Side-chain replacements in a minibinder against a clostridial aldolase

The starting design is a 67-residue minibinder that lays two helices against a mostly helical patch near the C-terminus of its target, 2-dehydro-3-deoxyphosphogluconate aldolase/4-hydroxy-2-oxoglutarate aldolase from Clostridia. All structures, and all judgments of whether binding rises, falls or holds, are computed rather than measured.

Target sequence: MAKIESHNTLEKILENGIIAISRGNYGDTLLRAVDAAARGGIKAVEITFEQNLAPEIAGEALDKLVRRFGTVLAVGAGTVLTLEQLSIAAQAGAKYIVSPNSDCYIIKETKRRGLISIPGAMTPTEITAAHAAGADIVKLFPAGALGVEYFKAIKAPLRHIPVAAVGGVTPENLLLFKKAGACAYGISTGIFNATAIKSEDYERVRLLAREYVRLAAQQD

Starting binder sequence: PRPGESPEQYADRKSWLRELEVIYPHMQAEFKQLLEENAGDPEEVAYLREYYAQEFASVDRLIAANQ

Computed backbone of the complex, before any changes:
Amino acid sequence: MAKIESHNTLEKILENGIIAISRGNYGDTLLRAVDAAARGGIKAVEITFEQNLAPEIAGEALDKLVRRFGTVLAVGAGTVLTLEQLSIAAQAGAKYIVSPNSDCYIIKETKRRGLISIPGAMTPTEITAAHAAGADIVKLFPAGALGVEYFKAIKAPLRHIPVAAVGGVTPENLLLFKKAGACAYGISTGIFNATAIKSEDYERVRLLAREYVRLAAQQD
Amino acid sequence: PRPGESPEQYADRKSWLRELEVIYPHMQAEFKQLLEENAGDPEEVAYLREYYAQEFASVDRLIAANQ
Repeated sequence: MAKIESHNTLEKILENGIIAISRGNYGDTLLRAVDAAARGGIKAVEITFEQNLAPEIAGEALDKLVRRFGTVLAVGAGTVLTLEQLSIAAQAGAKYIVSPNSDCYIIKETKRRGLISIPGAMTPTEITAAHAAGADIVKLFPAGALGVEYFKAIKAPLRHIPVAAVGGVTPENLLLFKKAGACAYGISTGIFNATAIKSEDYERVRLLAREYVRLAAQQD
Repeated sequence: PRPGESPEQYADRKSWLRELEVIYPHMQAEFKQLLEENAGDPEEVAYLREYYAQEFASVDRLIAANQ
């Protein structure tokens, strides 16, 4: 049961490889923004914990998303740094857990609960340690700042470890990261544009999502 | 800029126009590729033409609205 559900979640994440990341939006506009992103072709969404807010705020938002979209989207929690945040995300029905760092304790507990683990890393040591702890995908973060050549160099000896590019991935560099071996791409304001959310311009969110999904699907 | 538009709003509107101008030709290429891939299926071709006509109309309206 847990292995079948984890496989289905991983398949949704990797279907087009786009993980749409929403930061700090927990109100009614979140559901509409996620709906717009889904209409643009997004199959995976991540809701981050704001560390200066009660974690139950993100937990309630996750619960609403899982109830509304859980059969058609992989819904995950991001910026998960503590066991309390992990427990709240799991109770809300999140199927994958994303962190900016590689904490083996968080990784192992995520896997013990039957969830997909996507911890952040910058170096071969961090990537291999996260993989050994059970990470399903390791996110190279911040990918844009490190650069495509860095990503390519990292992947050459580590082709057996699935690595996502997160942070600074744009329409201009996504295909370069894909050619360098990225299996997934975390996109935040490139899809959940701050002005569009504030002005409730969900057609903008849909069209931005559509563009990233199209780019990720390119065979060249 | 428009009456009452802040510098930040103006910059964002121009940024959105640039994004739309990139999206439009990508959408044209996608449509062309799908027509070629489905050329032997008249029902799918008819569906694709209707679907993309609506998508192009939406982008045209957004470009006009943000100029």

On binder helix 1, Asp12 and Glu19 pair with target Arg204, while Trp16 and Ile23 rest around target Leu207. His26 hydrogen-bonds to target Glu211 and Arg214, and Met27 and Glu30 meet target Arg210. On helix 2, Tyr52 and Glu55 also engage Arg210, Glu55 pairs with target Arg206, Ser58 hydrogen-bonds to target Glu203, and Val59 touches Leu207. Throughout, residues numbered above 67 belong to the target, and the parent is the best design so far.

Design 1. The variant with aspartate 12 to serine and glutamate 30 to aspartate is predicted to bind better and becomes the parent. Ser12 stays against Thr195 and holds Arg204 by a hydrogen bond instead of a salt bridge. Asp30 pairs with Arg214 as well as Arg210, which may offset that loss, although the two replacements are not separated.

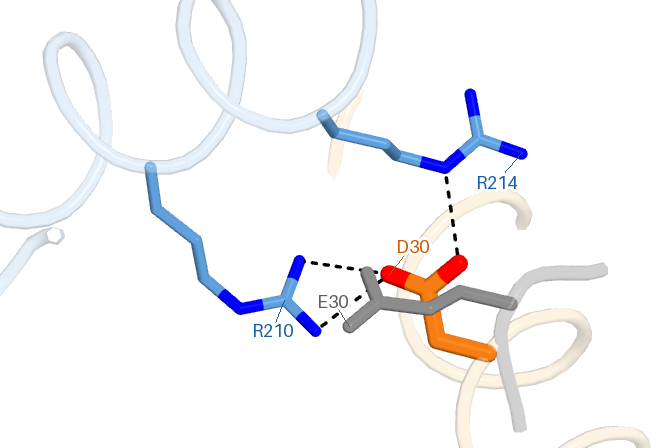
Glutamate 30 to aspartate beside target Arg210 and Arg214, with the old side chain gray, the new one orange and target residues blue. Only one of the repeated predictions is pictured each time, with dashes for its possible hydrogen bonds; the discussion ignores those that don't recur across predictions.

Design 2. The replacements are serine 12 to aspartate and glutamate 55 to aspartate, and the predicted hold is far looser. Asp12 regains its salt bridge to Arg204 and Asp55 keeps the one to Arg206, so the contacts do not readily explain the drop. The shorter reach of aspartate at 55 is one possible cause. The parent stays.

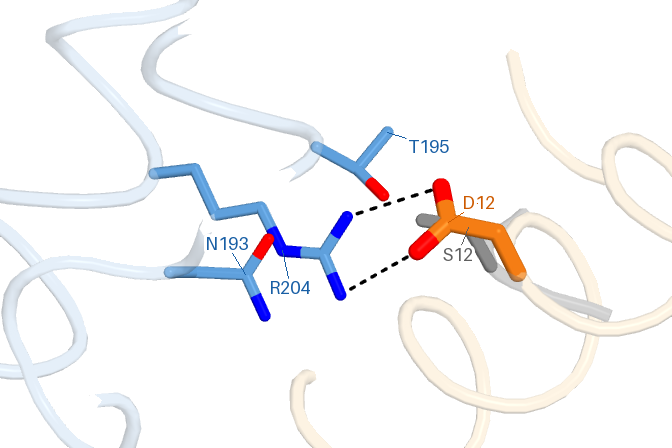
Serine 12 to aspartate, with target Asn193, Thr195 and Arg204.

Design 3. Leucine 62 to glutamine is predicted to benefit binding and is carried forward. The leucine only grazes Leu207, whereas the glutamine hydrogen-bonds to Asp201 in a target loop and lies against Glu203. A neutral hydrogen-bond donor appears to suit this acidic edge better than a hydrocarbon does.

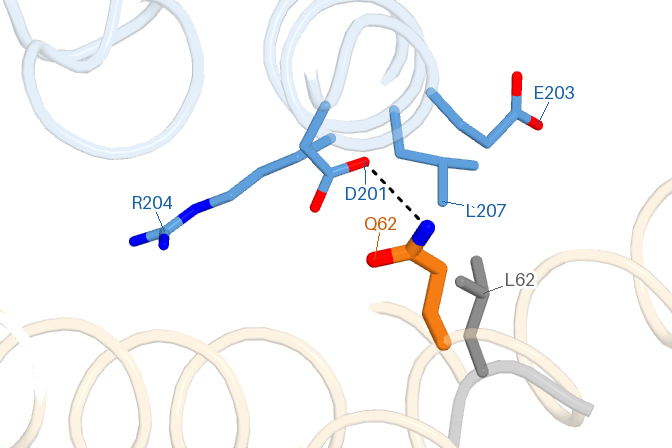
Leucine 62 to glutamine, with target Asp201, Glu203, Arg204 and Leu207.

Design 4. With histidine 26 to tyrosine and tyrosine 51 to tryptophan, computed binding is greatly weakened, and neither is kept. In the parent, His26 hydrogen-bonds to Glu211 and Arg214, while Tyr51 scarcely reaches Arg210. The variant cannot be placed reliably, so it is only an inference that larger rings disrupt those bonds or crowd the site.

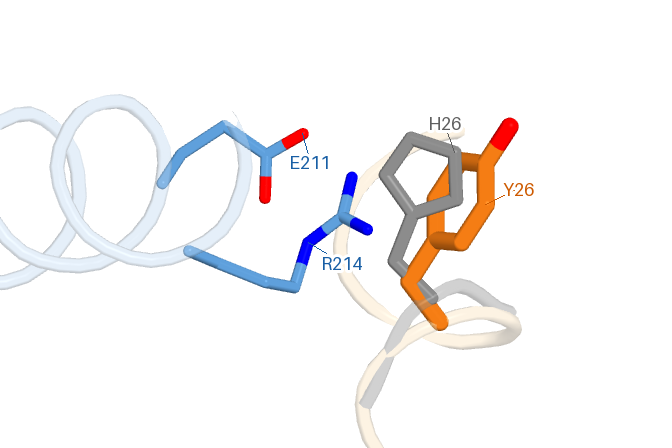
Histidine 26 to tyrosine, with target Glu211 and Arg214.

Design 5. The serine 58 to histidine variant is predicted to bind far worse and is dropped. The serine's hydrogen bond to Glu203 disappears, and the histidine merely brushes Glu203 and Arg206. Despite gains elsewhere, Glu55 loses its bridge to Arg210 and Gln62 leaves Glu203, suggesting that the ring unsettles its helix 2 neighbors.

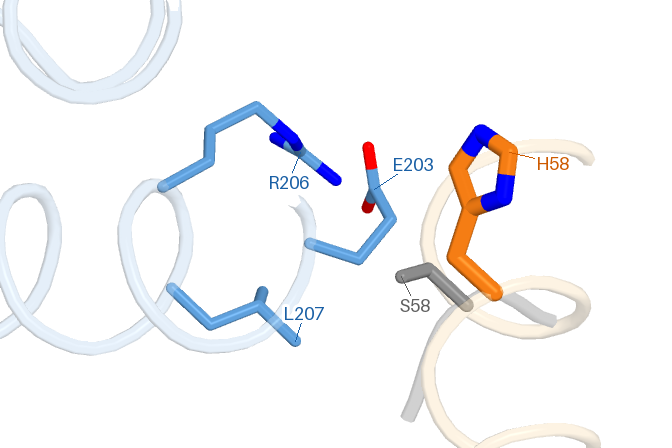
Serine 58 to histidine, with target Glu203, Arg206 and Leu207.

Design 6. Changing aspartate 30 to glutamate leaves the modelled hold about the same, and the parent stays. Here the aspartate pairs with Arg214 and the glutamate with Arg210, so one salt bridge apparently substitutes for the other.

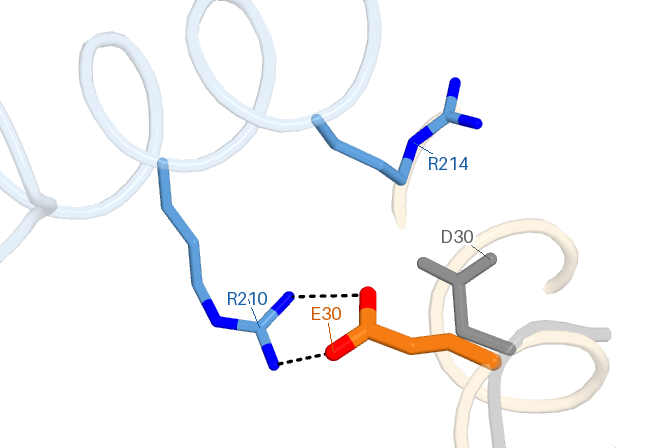
Aspartate 30 to glutamate, with target Arg210 and Arg214.

Design 7. Serine 12 to aspartate, proline 25 to lysine, aspartate 30 to glutamate and tyrosine 51 to leucine are together expected to benefit binding, and all enter the parent. Asp12 forms a salt bridge with Arg204, and Glu30 moves its bridge from Arg214 to Arg210, although it lies near the like-charged Glu211. Lys25 and Leu51 make no lasting target contact. Removing a proline may steady helix 1, but no single replacement can be credited.

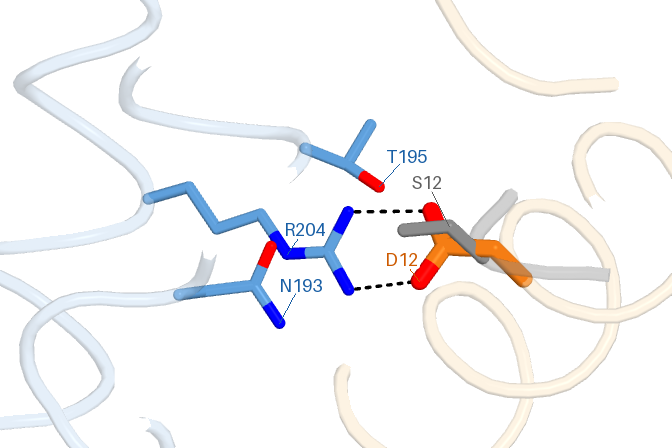
Serine 12 to aspartate, with target Asn193, Thr195 and Arg204.

Design 8. For glutamate 55 to lysine, the prediction is much weaker binding, and the parent is retained. Glu55 bridges Arg206 and Arg210, whereas the variant finds no dependable pose. A positive charge between these arginines probably turns attraction into repulsion.

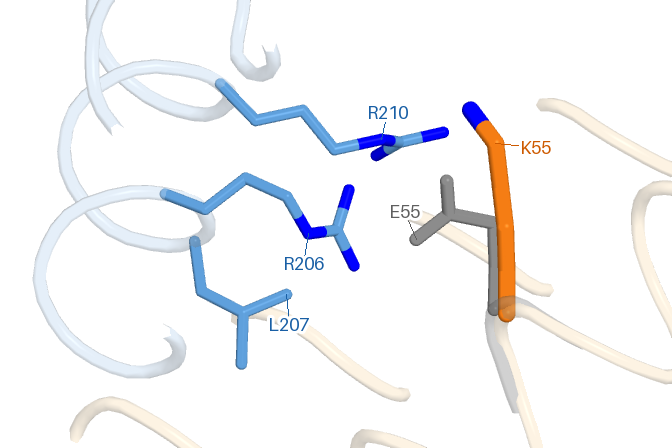
Glutamate 55 to lysine, laid onto the parent's pose, with target Arg206, Leu207 and Arg210.

Design 9. The variant with leucine 20 to lysine and glutamate 55 to valine is computed to bind far worse and is discarded. Its placement is uncertain. Valine cannot make the salt bridges of Glu55, and lysine puts a charge where Leu20 lightly touches the nonpolar Leu207. Either could contribute.

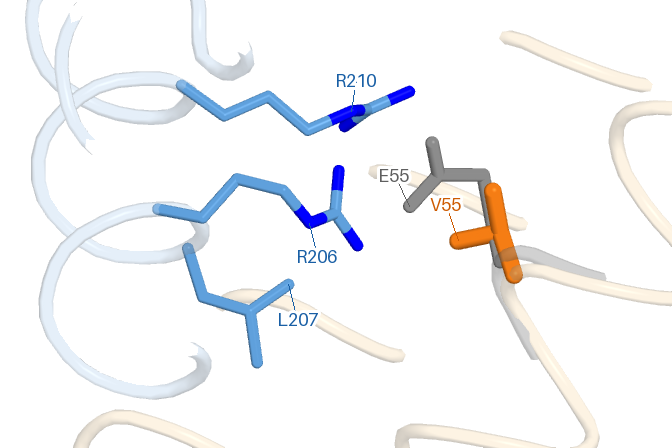
Glutamate 55 to valine, laid onto the parent's pose, with target Arg206, Leu207 and Arg210.

Design 10. The replacements are tryptophan 16 to lysine, glutamate 30 to glutamine, tyrosine 52 to glutamate and glutamate 55 to lysine. The expected hold is far looser, and none is kept. In the parent, Trp16 covers Arg204, Leu207 and Leu208, and the other three converge on Arg210. No trustworthy pose emerges, plausibly because nonpolar packing and charge pairing suffer together.

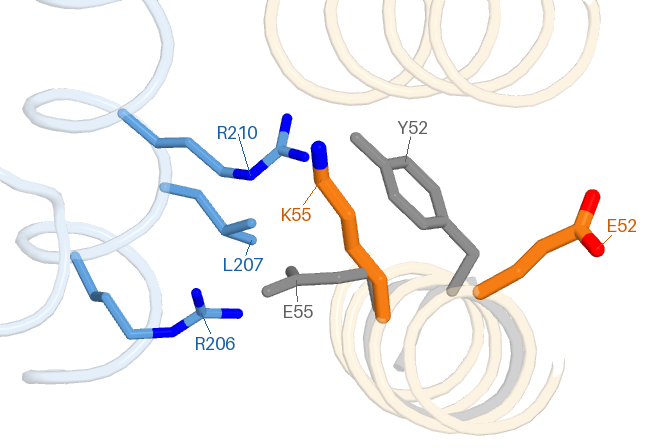
Glutamate 55 to lysine and tyrosine 52 to glutamate, laid onto the parent's pose, with target Arg206, Leu207 and Arg210.

Design 11. Methionine 27 to aspartate with phenylalanine 31 to leucine is predicted to be roughly neutral, so the parent stands. Asp27 trades packing against Arg210 for salt bridges to Arg210 and Arg214, while neither residue at 31 steadily touches the target. His26 loses its bond to Arg214 and Val59 leaves Leu207, which may cancel any gain.

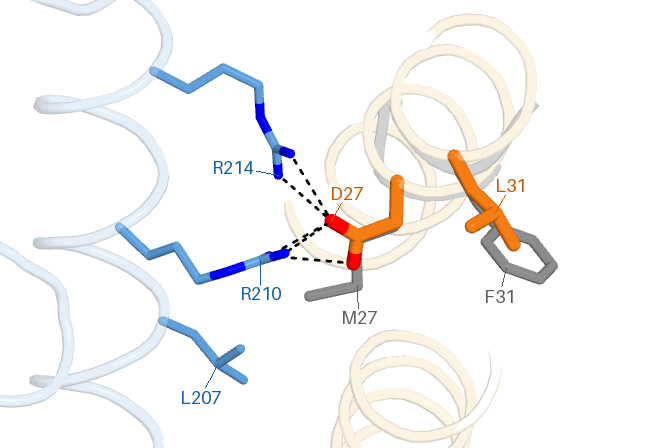
Methionine 27 to aspartate and phenylalanine 31 to leucine, with target Leu207, Arg210 and Arg214.

Design 12. With glutamine 62 to lysine, modelled binding is weakened, and glutamine stays. Lysine turns the hydrogen bond to Asp201 into a salt bridge and rests on Glu203. These contacts look favorable and do not explain the result.

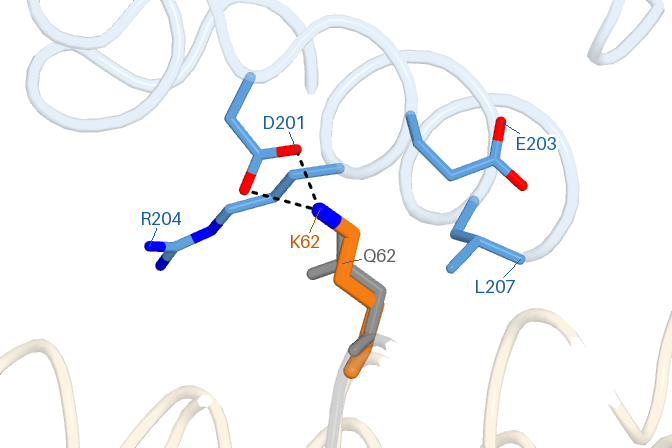
Glutamine 62 to lysine, with target Asp201, Glu203, Arg204 and Leu207.

Design 13. The variant with isoleucine 23 to tyrosine, methionine 27 to alanine, serine 58 to valine and glutamine 62 to proline is predicted to bind far worse and is set aside. It has no reliable pose. The side chains that hydrogen-bond to Glu203 and Asp201 are gone, those resting on Glu211 and Arg210 change size, and proline may distort helix 2.

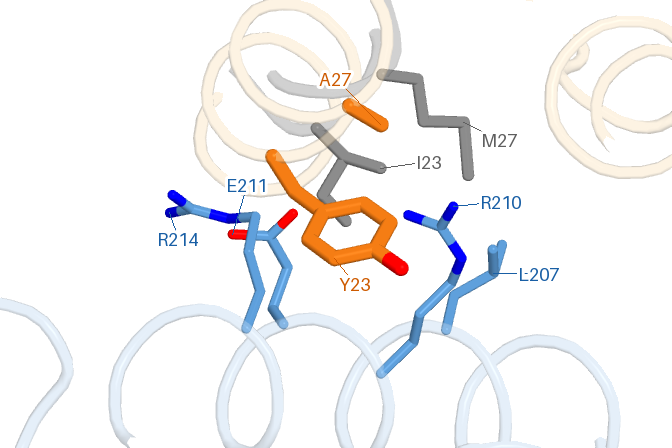
Isoleucine 23 to tyrosine and methionine 27 to alanine, laid onto the parent's pose, with target Leu207, Arg210, Glu211 and Arg214.

Design 14. Changing aspartate 12 to glutamine, methionine 27 to tryptophan, tyrosine 52 to isoleucine and glutamate 55 to aspartate gives a far looser predicted hold, and the parent remains. The bound arrangement is unresolved. Arg204 loses an acidic partner, while Arg210 faces more bulk, a shorter acid and no tyrosine hydroxyl, any of which might matter.

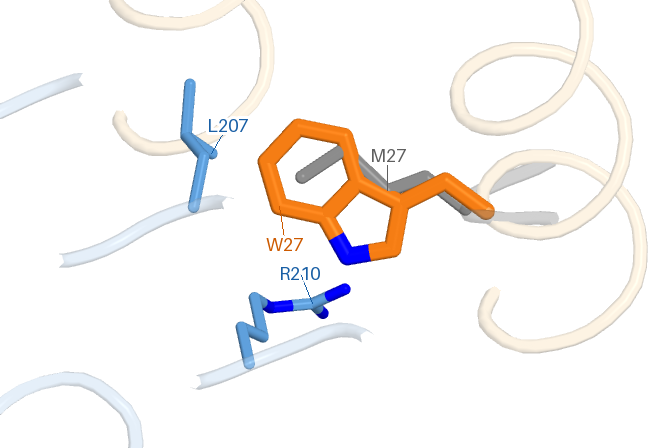
Methionine 27 to tryptophan, laid onto the parent's pose, with target Leu207 and Arg210.

Design 15. Methionine 27 to lysine with glutamate 55 to lysine is expected to be strongly detrimental and is not kept. The binder takes a different pose, in which Lys55 pairs with Glu172 and Lys27 just skims Glu211. Repulsion from Arg206 and Arg210 probably drives the move.

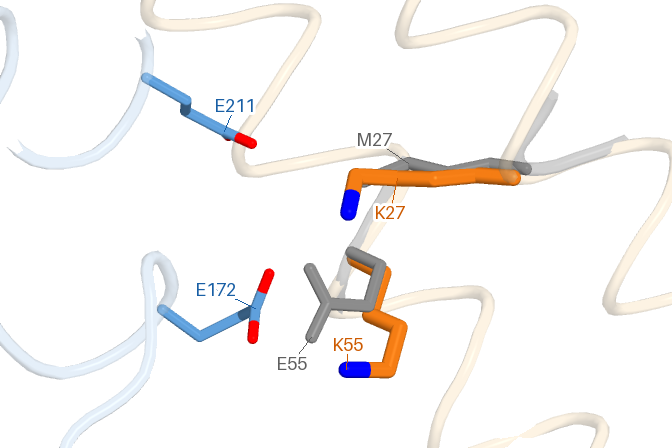
Glutamate 55 to lysine and methionine 27 to lysine, with the parent laid onto the new pose beside target Glu172 and Glu211.

Design 16. For aspartate 12 to glutamate, computed binding is essentially unchanged, and aspartate stays. Both acids lie against Thr195 and pair with Arg204, so the extra length seems to be tolerated.

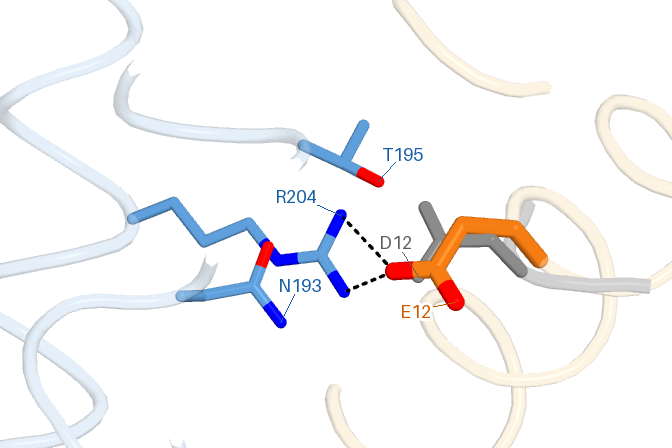
Aspartate 12 to glutamate, with target Asn193, Thr195 and Arg204.

Design 7 ranks best overall, with a confidently modelled interface and far better predicted binding than the start. It differs from the start only at Lys25, Leu51 and Gln62.

Final binder sequence: PRPGESPEQYADRKSWLRELEVIYKHMQAEFKQLLEENAGDPEEVAYLRELYAQEFASVDRQIAANQ

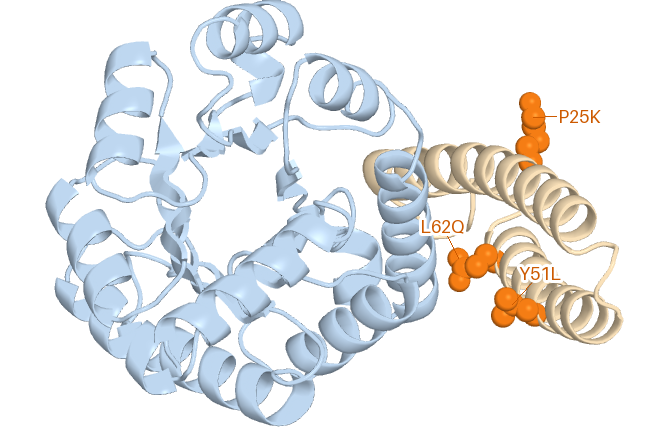
The final complex, with the target pale blue, the binder pale orange and side chains that differ from the start as orange spheres.

The predictions favor a binder that meets the target's arginines with acids: glutamate at 55 between Arg206 and Arg210, either acid at 12 for Arg204, and either acid at 30 for Arg210 or Arg214. At the target's acidic edge, they favor neutral hydrogen-bond donors, a small serine at 58 and glutamine at 62. The best design also keeps nonpolar packing from Trp16, Ile23, Met27 and Val59 and hydrogen bonds from His26 and Tyr52, although none of these is varied alone. The clearest things to avoid are lysine at 55 or 62 and histidine at 58. Every design that replaces Glu55, even with aspartate, is predicted to bind far worse, though only lysine is tested there by itself.